Target, a MarR family winged helix-turn-helix transcriptional regulator from Bacillus thuringiensis: MDRSGYLLLKLLAAEGPLSIRVIAEIFHLNMSTVSRQVRTLESGGLVNRKSEEFDARVRIISMTDDGKNKLESSRKYRWESYMEVLVDWSENEKNIFESLLTRLNRAIEKRRKLQ
Parent at the outset, a 64-residue minibinder: MSLSPEELLRALAYIAADLDIFVEYNIEQYKAKGLSDEEIEEKLKSQVRASIRASFFLEKLAEQ

Co-folded model of the target and the binder:
């Protein structure tokens, strides 16, 4: 599973079913890009489209059980990979790295908002 | 031998998306500070949107 698919599944796990419009707003991507990402996951059986109960024209994207399993295995693989790369790092160094990465993501978000 | 600006931005985009993995590495520290399982889960969830946006923005910058 590529990284955009992984990130989309992470969002759905955190926030539940969402429309393509809302996903695009959250990601700050255009709807055609998100639609392509969703089609890739759908073709792999990782997400479903469902009509909104109040308006059949609104399509809501949700994870399947296979999608949940794929997300968990992908997280485990990433965790194990980083654990191996960072094997010689101290507890303090890992703590500092997390703090610096948090700060980096905030700085990037701040720059993005100035567009 | 050095990374091009494009290669660096793509590497940063990859790592920025994985902040939750690094939070998970520090779970024992958070538990020692008294955070509950629910507080740790909320900490992970609260970062999801920001890390995703940062990752996609860095990829866009790498394409310029």

The interfaces and binding changes below were all computed by a model, which scored predicted complexes; nothing was measured.

The site lay mostly on target helices. It mixed greasy side chains (L7, L11, F27, Y82, L86, F97, L101, I108) with many basic ones (R3, K10, R75, R78, R106, R111, R112) and a few acids (E15, E98, E109). The binder met it with two helices. On helix 1, F22 sat among Y82, L86, F97 and L101 of the target, while D18, D20 and E24 faced its basic residues. On helix 2, I52 and F56 covered target L7 and F27, F57 lay near I108, and R53 paired with E109.

## Design 1: Y14E and L19E

Two changes were made on helix 1 of the binder, Y14E and L19E. Together they were predicted to strengthen binding, and the design became the parent. Y14 had rested against target R3; E14 kept that contact and added a salt bridge. L19 had packed on target L101 and T102. E19 still did, and also hydrogen-bonded to T102 and N105 and formed a salt bridge with R106. The likely reason is charge: two acids now faced basic target residues.

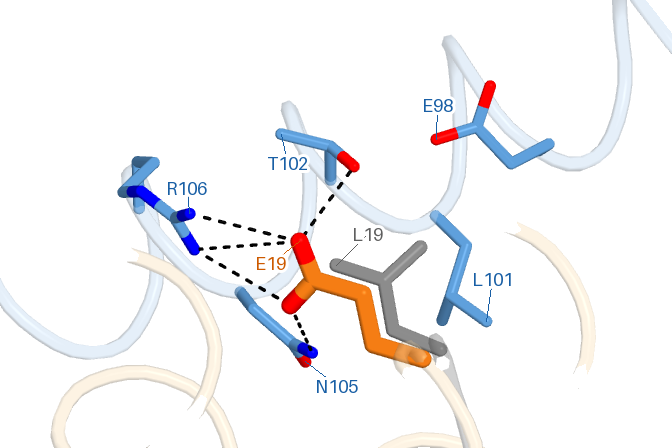
Close-up of L19E, with the old side chain gray, the new one orange and target residues E98, L101, T102, N105 and R106 blue. These views use one predicted model apiece and draw its polar contacts as dashes; the description keeps to bonds found in a majority of the models.

## Design 2: A17P and E24Y

The next design changed two more helix 1 positions, A17P and E24Y. The pair was predicted to weaken binding, so the parent stayed. A17 had touched target R3 and L7, with its backbone hydrogen-bonded to K10; P17 kept L7 and the K10 bond but lost R3. E24 had held a salt bridge with target R75, whereas Y24 made no lasting contact. Tyrosine has no charge to offer R75, which may account for part of the loss.

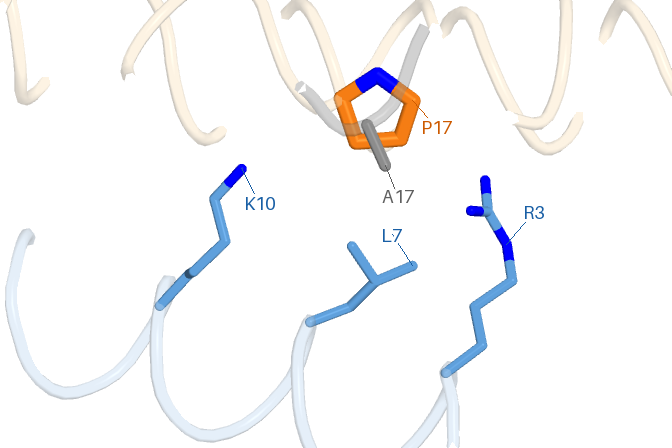
Close-up of A17P, with target residues R3, L7 and K10.

## Design 3: E14D, E19K and R49K

Here E14D and E19K altered helix 1, and R49K altered helix 2. The model predicted much weaker binding, and the parent was kept. D14 held the salt bridge with target R3 but not the packing. K19 still met T102 but lost L101, N105 and the salt bridge with R106. K49 lay against target E15 and I26 without the salt bridge R49 had made to E15. Placing a positive charge at 19, near target R106, plausibly hurt, though three changes came together.

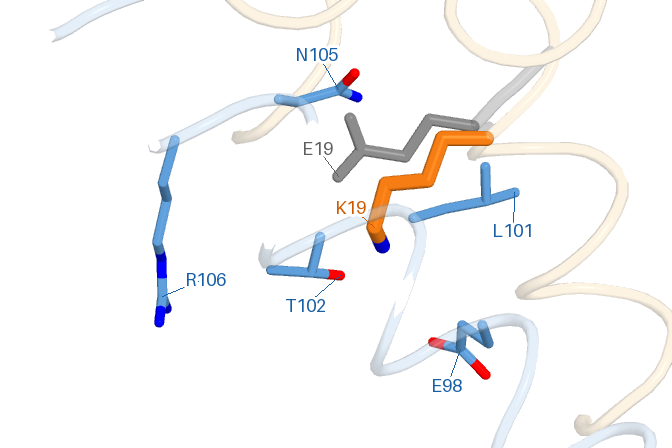
Close-up of E19K, with target residues E98, L101, T102, N105 and R106.

## Design 4: I21F and F22H

Two neighbors on helix 1 were replaced, I21F and F22H. Binding was predicted to weaken greatly, and the parent did not change. I21 had packed on target R75, R78 and W79; F21 reached only W79. F22 had filled the patch formed by target Y82, L86, F97, E98 and L101, and H22 left all of it for W79. Histidine is more polar than phenylalanine, so it probably suited that greasy patch less well. The E24 salt bridge with target R75 also vanished.

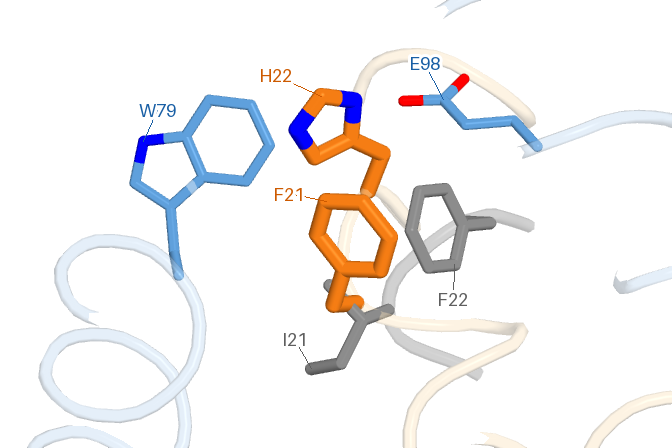
Close-up of F22H and I21F, the old binder laid onto the new pose, with target residues W79 and E98.

## Design 5: Q29K, Q47E and A50L

This design combined Q29K on helix 1 with Q47E and A50L on helix 2. It was predicted to strengthen binding and became the new parent. K29 kept Q29's contacts with target N95 and gained a salt bridge with E98. Q47 had only grazed K10 and R106 of the target, while E47 paired with R106. A50 had touched R106; the larger L50 also covered N105 and E109. E19 gave up its own salt bridge with R106. Better-matched charges and a bigger greasy side chain probably helped, in shares that cannot be separated.

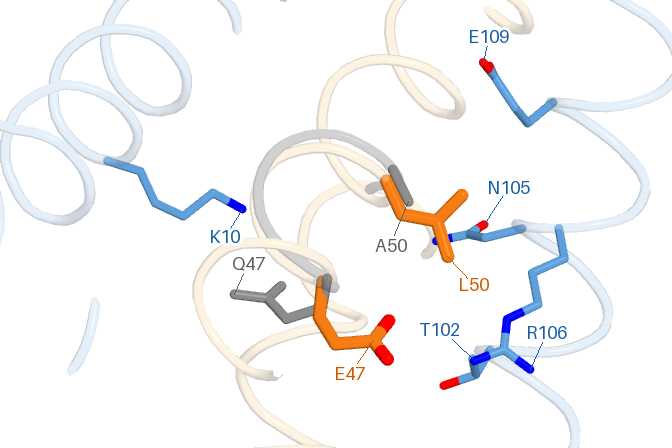
Close-up of A50L and Q47E, with target residues K10, T102, N105, R106 and E109.

## Design 6: A16S and D20P

Helix 1 took both changes, A16S and D20P. Predicted binding weakened, leaving the parent in place. The backbone at 16 kept its hydrogen bond to target N105, and the S16 side chain added another. At 20, the aspartate's salt bridges with target K10 and R75 were gone, and P20 just brushed K10. Losing that negative charge between two basic residues is the likelier cause, although the pair was tested as one.

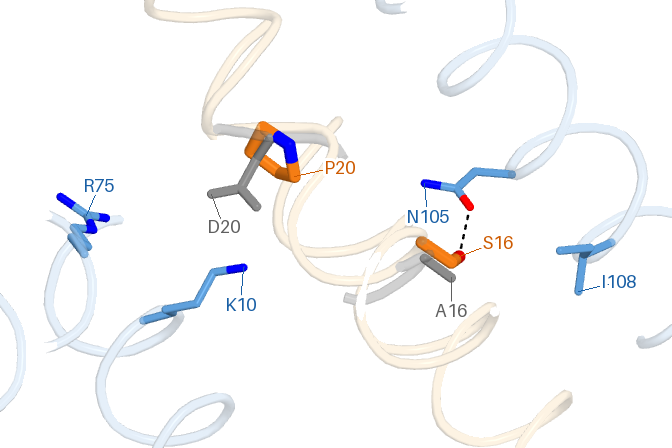
Close-up of A16S and D20P, with target residues K10, R75, N105 and I108.

## Design 7: E19Q, L50Q and S51P

One change fell on helix 1, E19Q, and two on helix 2, L50Q and S51P. The trio was predicted to weaken binding greatly, and the parent stood. Q19 hydrogen-bonded to target T102 and N105 but no longer packed on L101. Q50 kept E109 and lost N105 and R106. S51 had hydrogen-bonded to target K10; P51 could not, and merely skimmed N105. Swapping greasy L50 for a polar side chain may have cost packing, but no single change can be blamed.

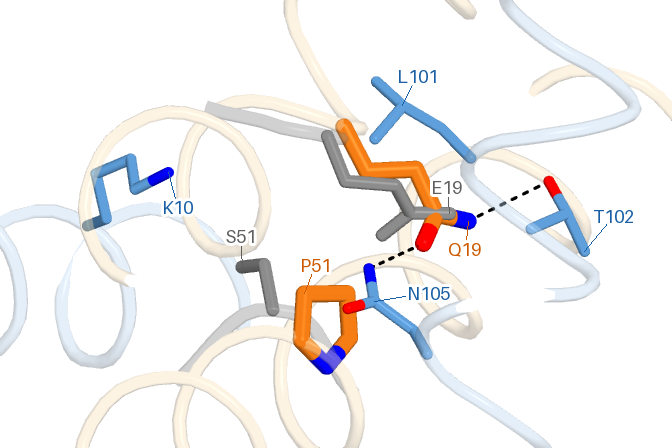
Close-up of E19Q and S51P, with target residues K10, L101, T102 and N105.

## Design 8: A16S and K43Y

A16S on helix 1 returned, this time beside K43Y at the start of helix 2. Binding was predicted to stay about the same, so the parent was retained. S16 again added a side-chain hydrogen bond to target N105. K43 had sat near R106, a target residue of like charge; Y43 removed that clash of charges but only skimmed T102 and R106. Contacts this light fit a result this small.

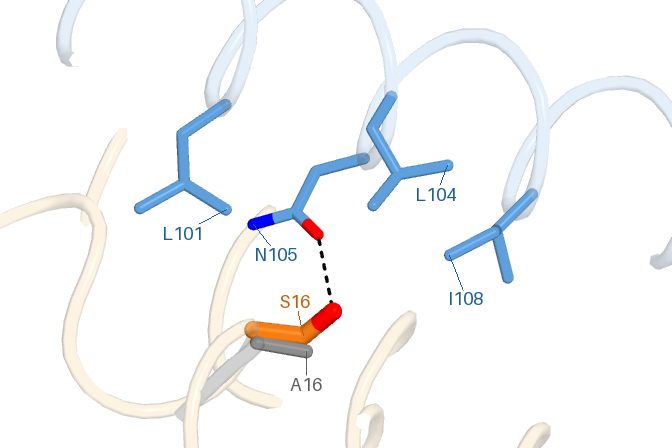
Close-up of A16S, with target residues L101, L104, N105 and I108.

## Design 9: E19L, D20P and L50A

Three positions changed: E19L and D20P on helix 1, L50A on helix 2. The model expected far weaker binding, and the parent held its place. L19 packed on target E98, L101 and T102 but lost the hydrogen bond to T102. P20 again gave up the salt bridges with K10 and R75. A50 made no lasting contact where L50 had covered N105, R106 and E109. Lost charge pairing at 20 and lost bulk at 50 could both have contributed.

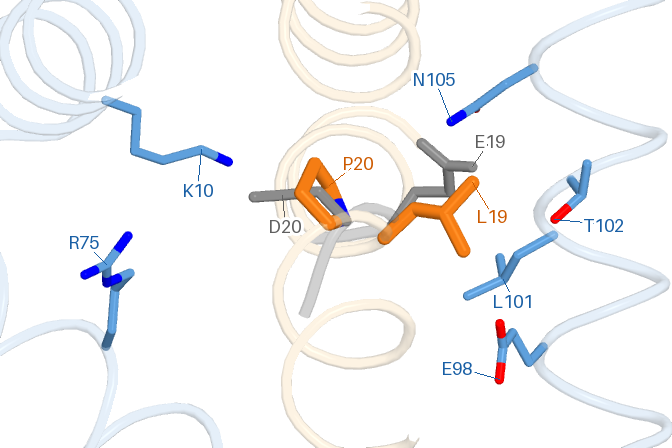
Close-up of E19L and D20P, with target residues K10, R75, E98, L101, T102 and N105.

## Design 10: S51L and R53F

Both changes were on helix 2, S51L and R53F. Binding was predicted to weaken greatly, and the parent was unchanged. In the parent, S51 hydrogen-bonded to target K10, while R53 bonded to the backbone of I26 and paired with E109. The model could not place the new complex reliably, so there were no new contacts to compare. Phenylalanine cannot form a salt bridge with E109, which is one possible reason.

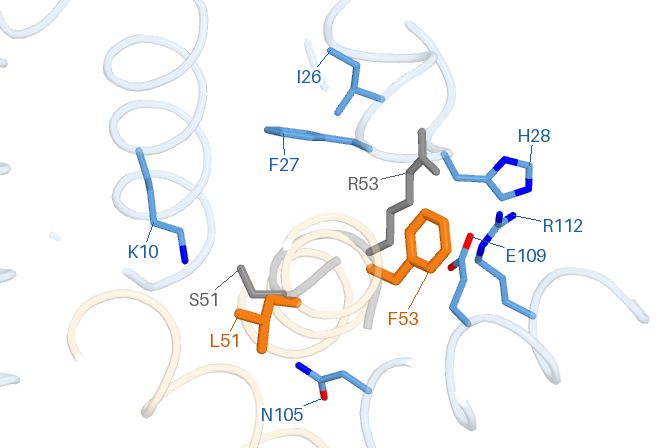
Close-up of R53F and S51L, the variant laid onto the earlier design's pose, with target residues K10, I26, F27, H28, N105, E109 and R112.

## Design 11: I21P, F22L and K29E

Helix 1 received three changes, I21P, F22L and K29E. They were predicted to weaken binding greatly, so the parent carried on. I21 had packed on target R78 and W79, F22 had filled the greasy patch around Y82 and F97, and K29 had paired with E98. Again the predicted placement was too uncertain to read contacts from. E29 would bring a negative charge toward target E98, a plausible but unproven part of the loss.

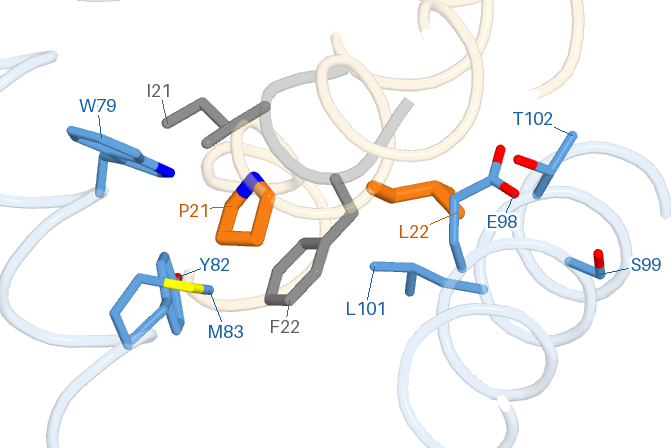
Close-up of F22L and I21P, the variant laid onto the earlier design's pose, with target residues W79, Y82, M83, E98, S99, L101 and T102.

## Design 12: A16V, F22I and L50Q

A16V and F22I were made on helix 1, L50Q on helix 2. Much weaker binding was predicted, and the parent remained. V16 kept the backbone hydrogen bond to target N105 and newly packed on L104, N105 and I108. I22 held most of F22's contacts but lost L86. Q50 scarcely met N105 and R106 and lost E109. The smaller, non-aromatic side chain at 22 and the polar one at 50 may have outweighed what V16 gained.

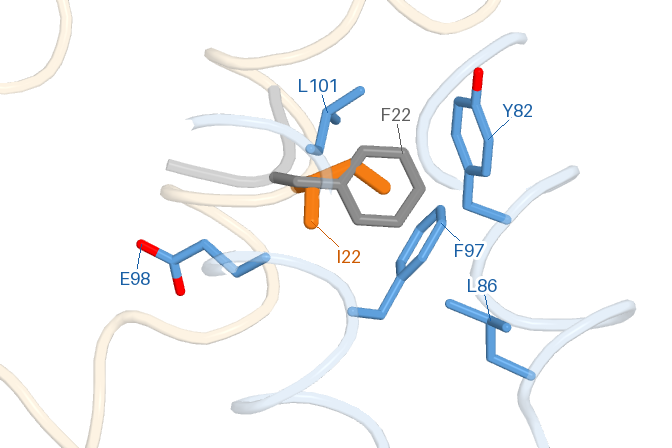
Close-up of F22I, with target residues Y82, L86, F97, E98 and L101.

## Design 13: A16P, S51T and R53K

This design joined A16P on helix 1 to S51T and R53K on helix 2. Its binding was predicted to be far weaker, and the parent was not replaced. The parent had a backbone hydrogen bond from A16 to target N105, a bond from S51 to K10, and R53's links to I26 and E109. No dependable placement emerged for the variant. T51 and K53 are fairly conservative swaps, and the contacts do not show which change did the damage.

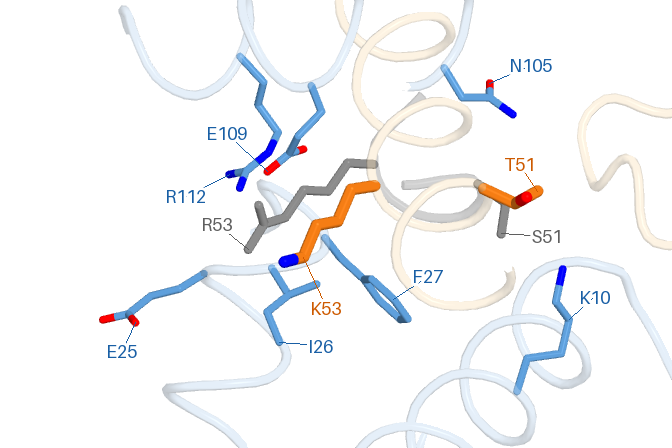
Close-up of R53K and S51T, with target residues K10, E25, I26, F27, N105, E109 and R112.

## Design 14: I52V and F57R

Two greasy positions on helix 2 were altered, I52V and F57R. The pair was predicted to weaken binding greatly, and the parent stayed as it was. V52 kept target L7 and F27 but lost L11. F57 had packed on I108, R111, R112 and Q115; R57 touched I108 alone. An arginine there adds positive charge beside target R111 and R112, a probable handicap. E47 also lost its salt bridge with target R106.

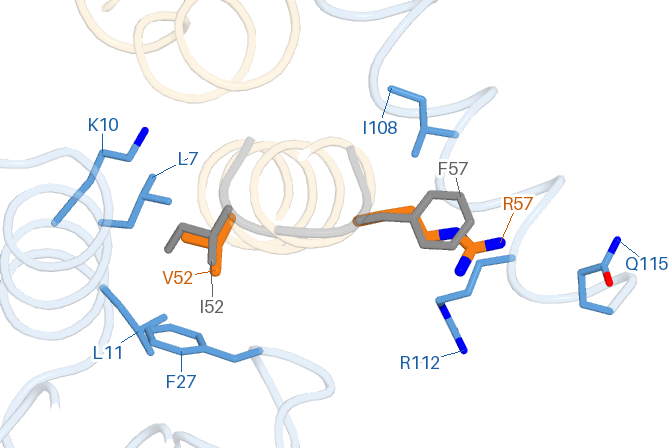
Close-up of F57R and I52V, with target residues L7, K10, L11, F27, I108, R112 and Q115.

## Design 15: A16N, A17Q and V48A

A16N and A17Q changed helix 1, and V48A changed helix 2. Predicted binding fell greatly, so the parent was kept. N16 added a side-chain hydrogen bond and packing on target N105. Q17 gained a hydrogen bond to R3 and contact with L7. A48 kept K10 but lost A14, while R49 lost I26 and I52 lost L7. The helix 1 contacts actually grew, so the listed contacts do not fully explain so large a drop.

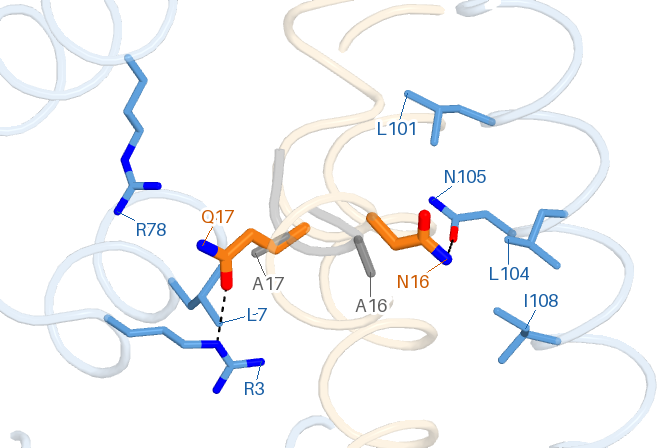
Close-up of A17Q and A16N, with target residues R3, L7, R78, L101, L104, N105 and I108.

## Design 16: A16F, E24K and A54G

Helix 1 carried A16F and E24K, and helix 2 carried A54G. The combination was predicted to weaken binding greatly, leaving the parent untouched. F16 packed on target L101, L104, N105 and I108, but the backbone hydrogen bond to N105 was lost. K24 made no lasting contact where E24 had paired with R75. G54 lost I108 and only brushed N105. Putting like charge opposite R75 is a reasonable suspect among the three.

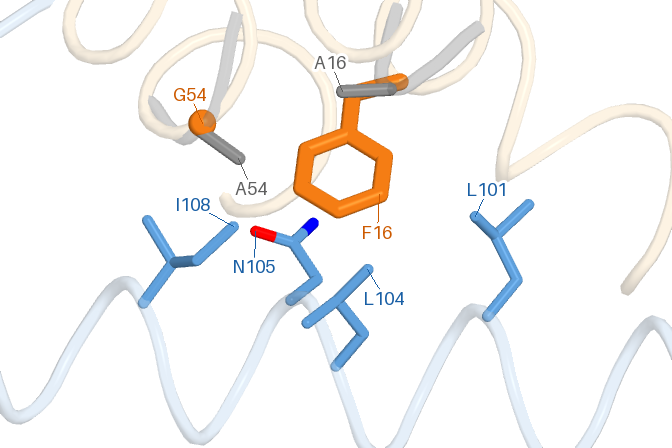
Close-up of A16F and A54G, with target residues L101, L104, N105 and I108.

## Design 17: A16E, E19R and E59Q

The changes were A16E and E19R on helix 1 and E59Q near the end of helix 2. Binding was again predicted to weaken greatly, and the parent went forward. E16 bonded to target N105 through its side chain, and the backbone bond was lost. R19 kept L101, N105 and a hydrogen bond to T102. Q59 touched and hydrogen-bonded to R3 but, being neutral, gave up E59's salt bridge. Two acids lost from a basic surface may explain part of the result.

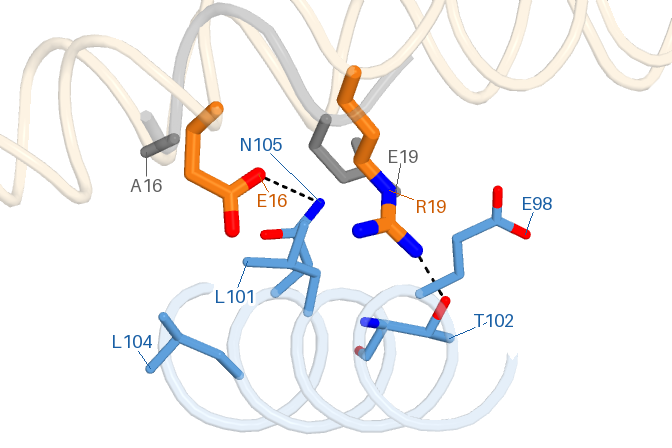
Close-up of E19R and A16E, with target residues E98, L101, T102, L104 and N105.

## Design 18: E19S and K60Y

E19S on helix 1 was paired with K60Y near the end of helix 2. Predicted binding was about level with the parent, which was kept. S19 packed on target L101 and hydrogen-bonded to N105, giving up T102. K60 had only skimmed Q115, and Y60 made no lasting contact. A small polar side chain at 19 apparently served about as well as glutamate, at least alongside K60Y.

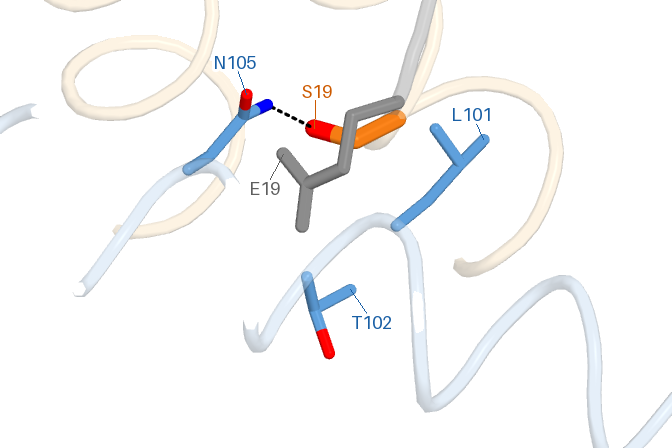
Close-up of E19S, with target residues L101, T102 and N105.

## The final design

The best design was the parent in place since design 5. It differed from the start by Y14E, L19E, Q29K, Q47E and A50L, and was predicted to bind far more strongly.

Final sequence: MSLSPEELLRALAEIAADEDIFVEYNIEKYKAKGLSDEEIEEKLKSEVRLSIRASFFLEKLAEQ

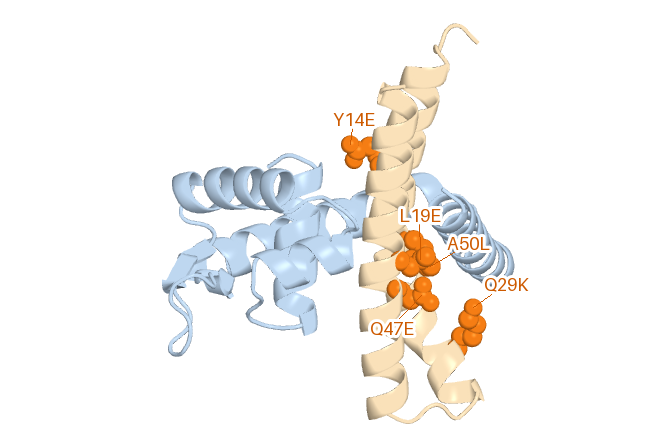
The whole final complex, target pale blue and binder pale orange, with the side chains that differ from the start as orange spheres.

## What this target wants from a binder

The predictions favored acids facing the target's basic residues: E14 and E59 toward R3, D20 toward K10 and R75, E24 toward R75, and E47 toward R106. Every design that neutralized or reversed 20, 24 or 59 was predicted to be weaker, though always with other changes present. Position 19 was less strict. Glutamate and serine scored alike, while lysine, arginine, glutamine and leucine appeared only in weaker designs. Where the target is acidic, the favored partners were basic: K29 by E98, R49 by E15 and R53 by E109.

The greasy contacts called for bulk. F22 suited the patch of Y82, L86, F97 and L101, and histidine, leucine and isoleucine there all came in weaker combinations. I21, V48, L50, I52 and F57 also appear worth keeping, with polar, charged or smaller replacements best avoided at 50 and arginine at 57.

A16 sat close to N105. Serine was tolerated in one pair, but larger side chains and proline there came only with large predicted losses. S51, which bonded to K10, fared no better with proline, leucine or threonine. Finally, every design that put a proline within a helix was predicted to be weaker. Proline lacks the backbone N–H that helices use, so it is best avoided here, even though none was tested alone.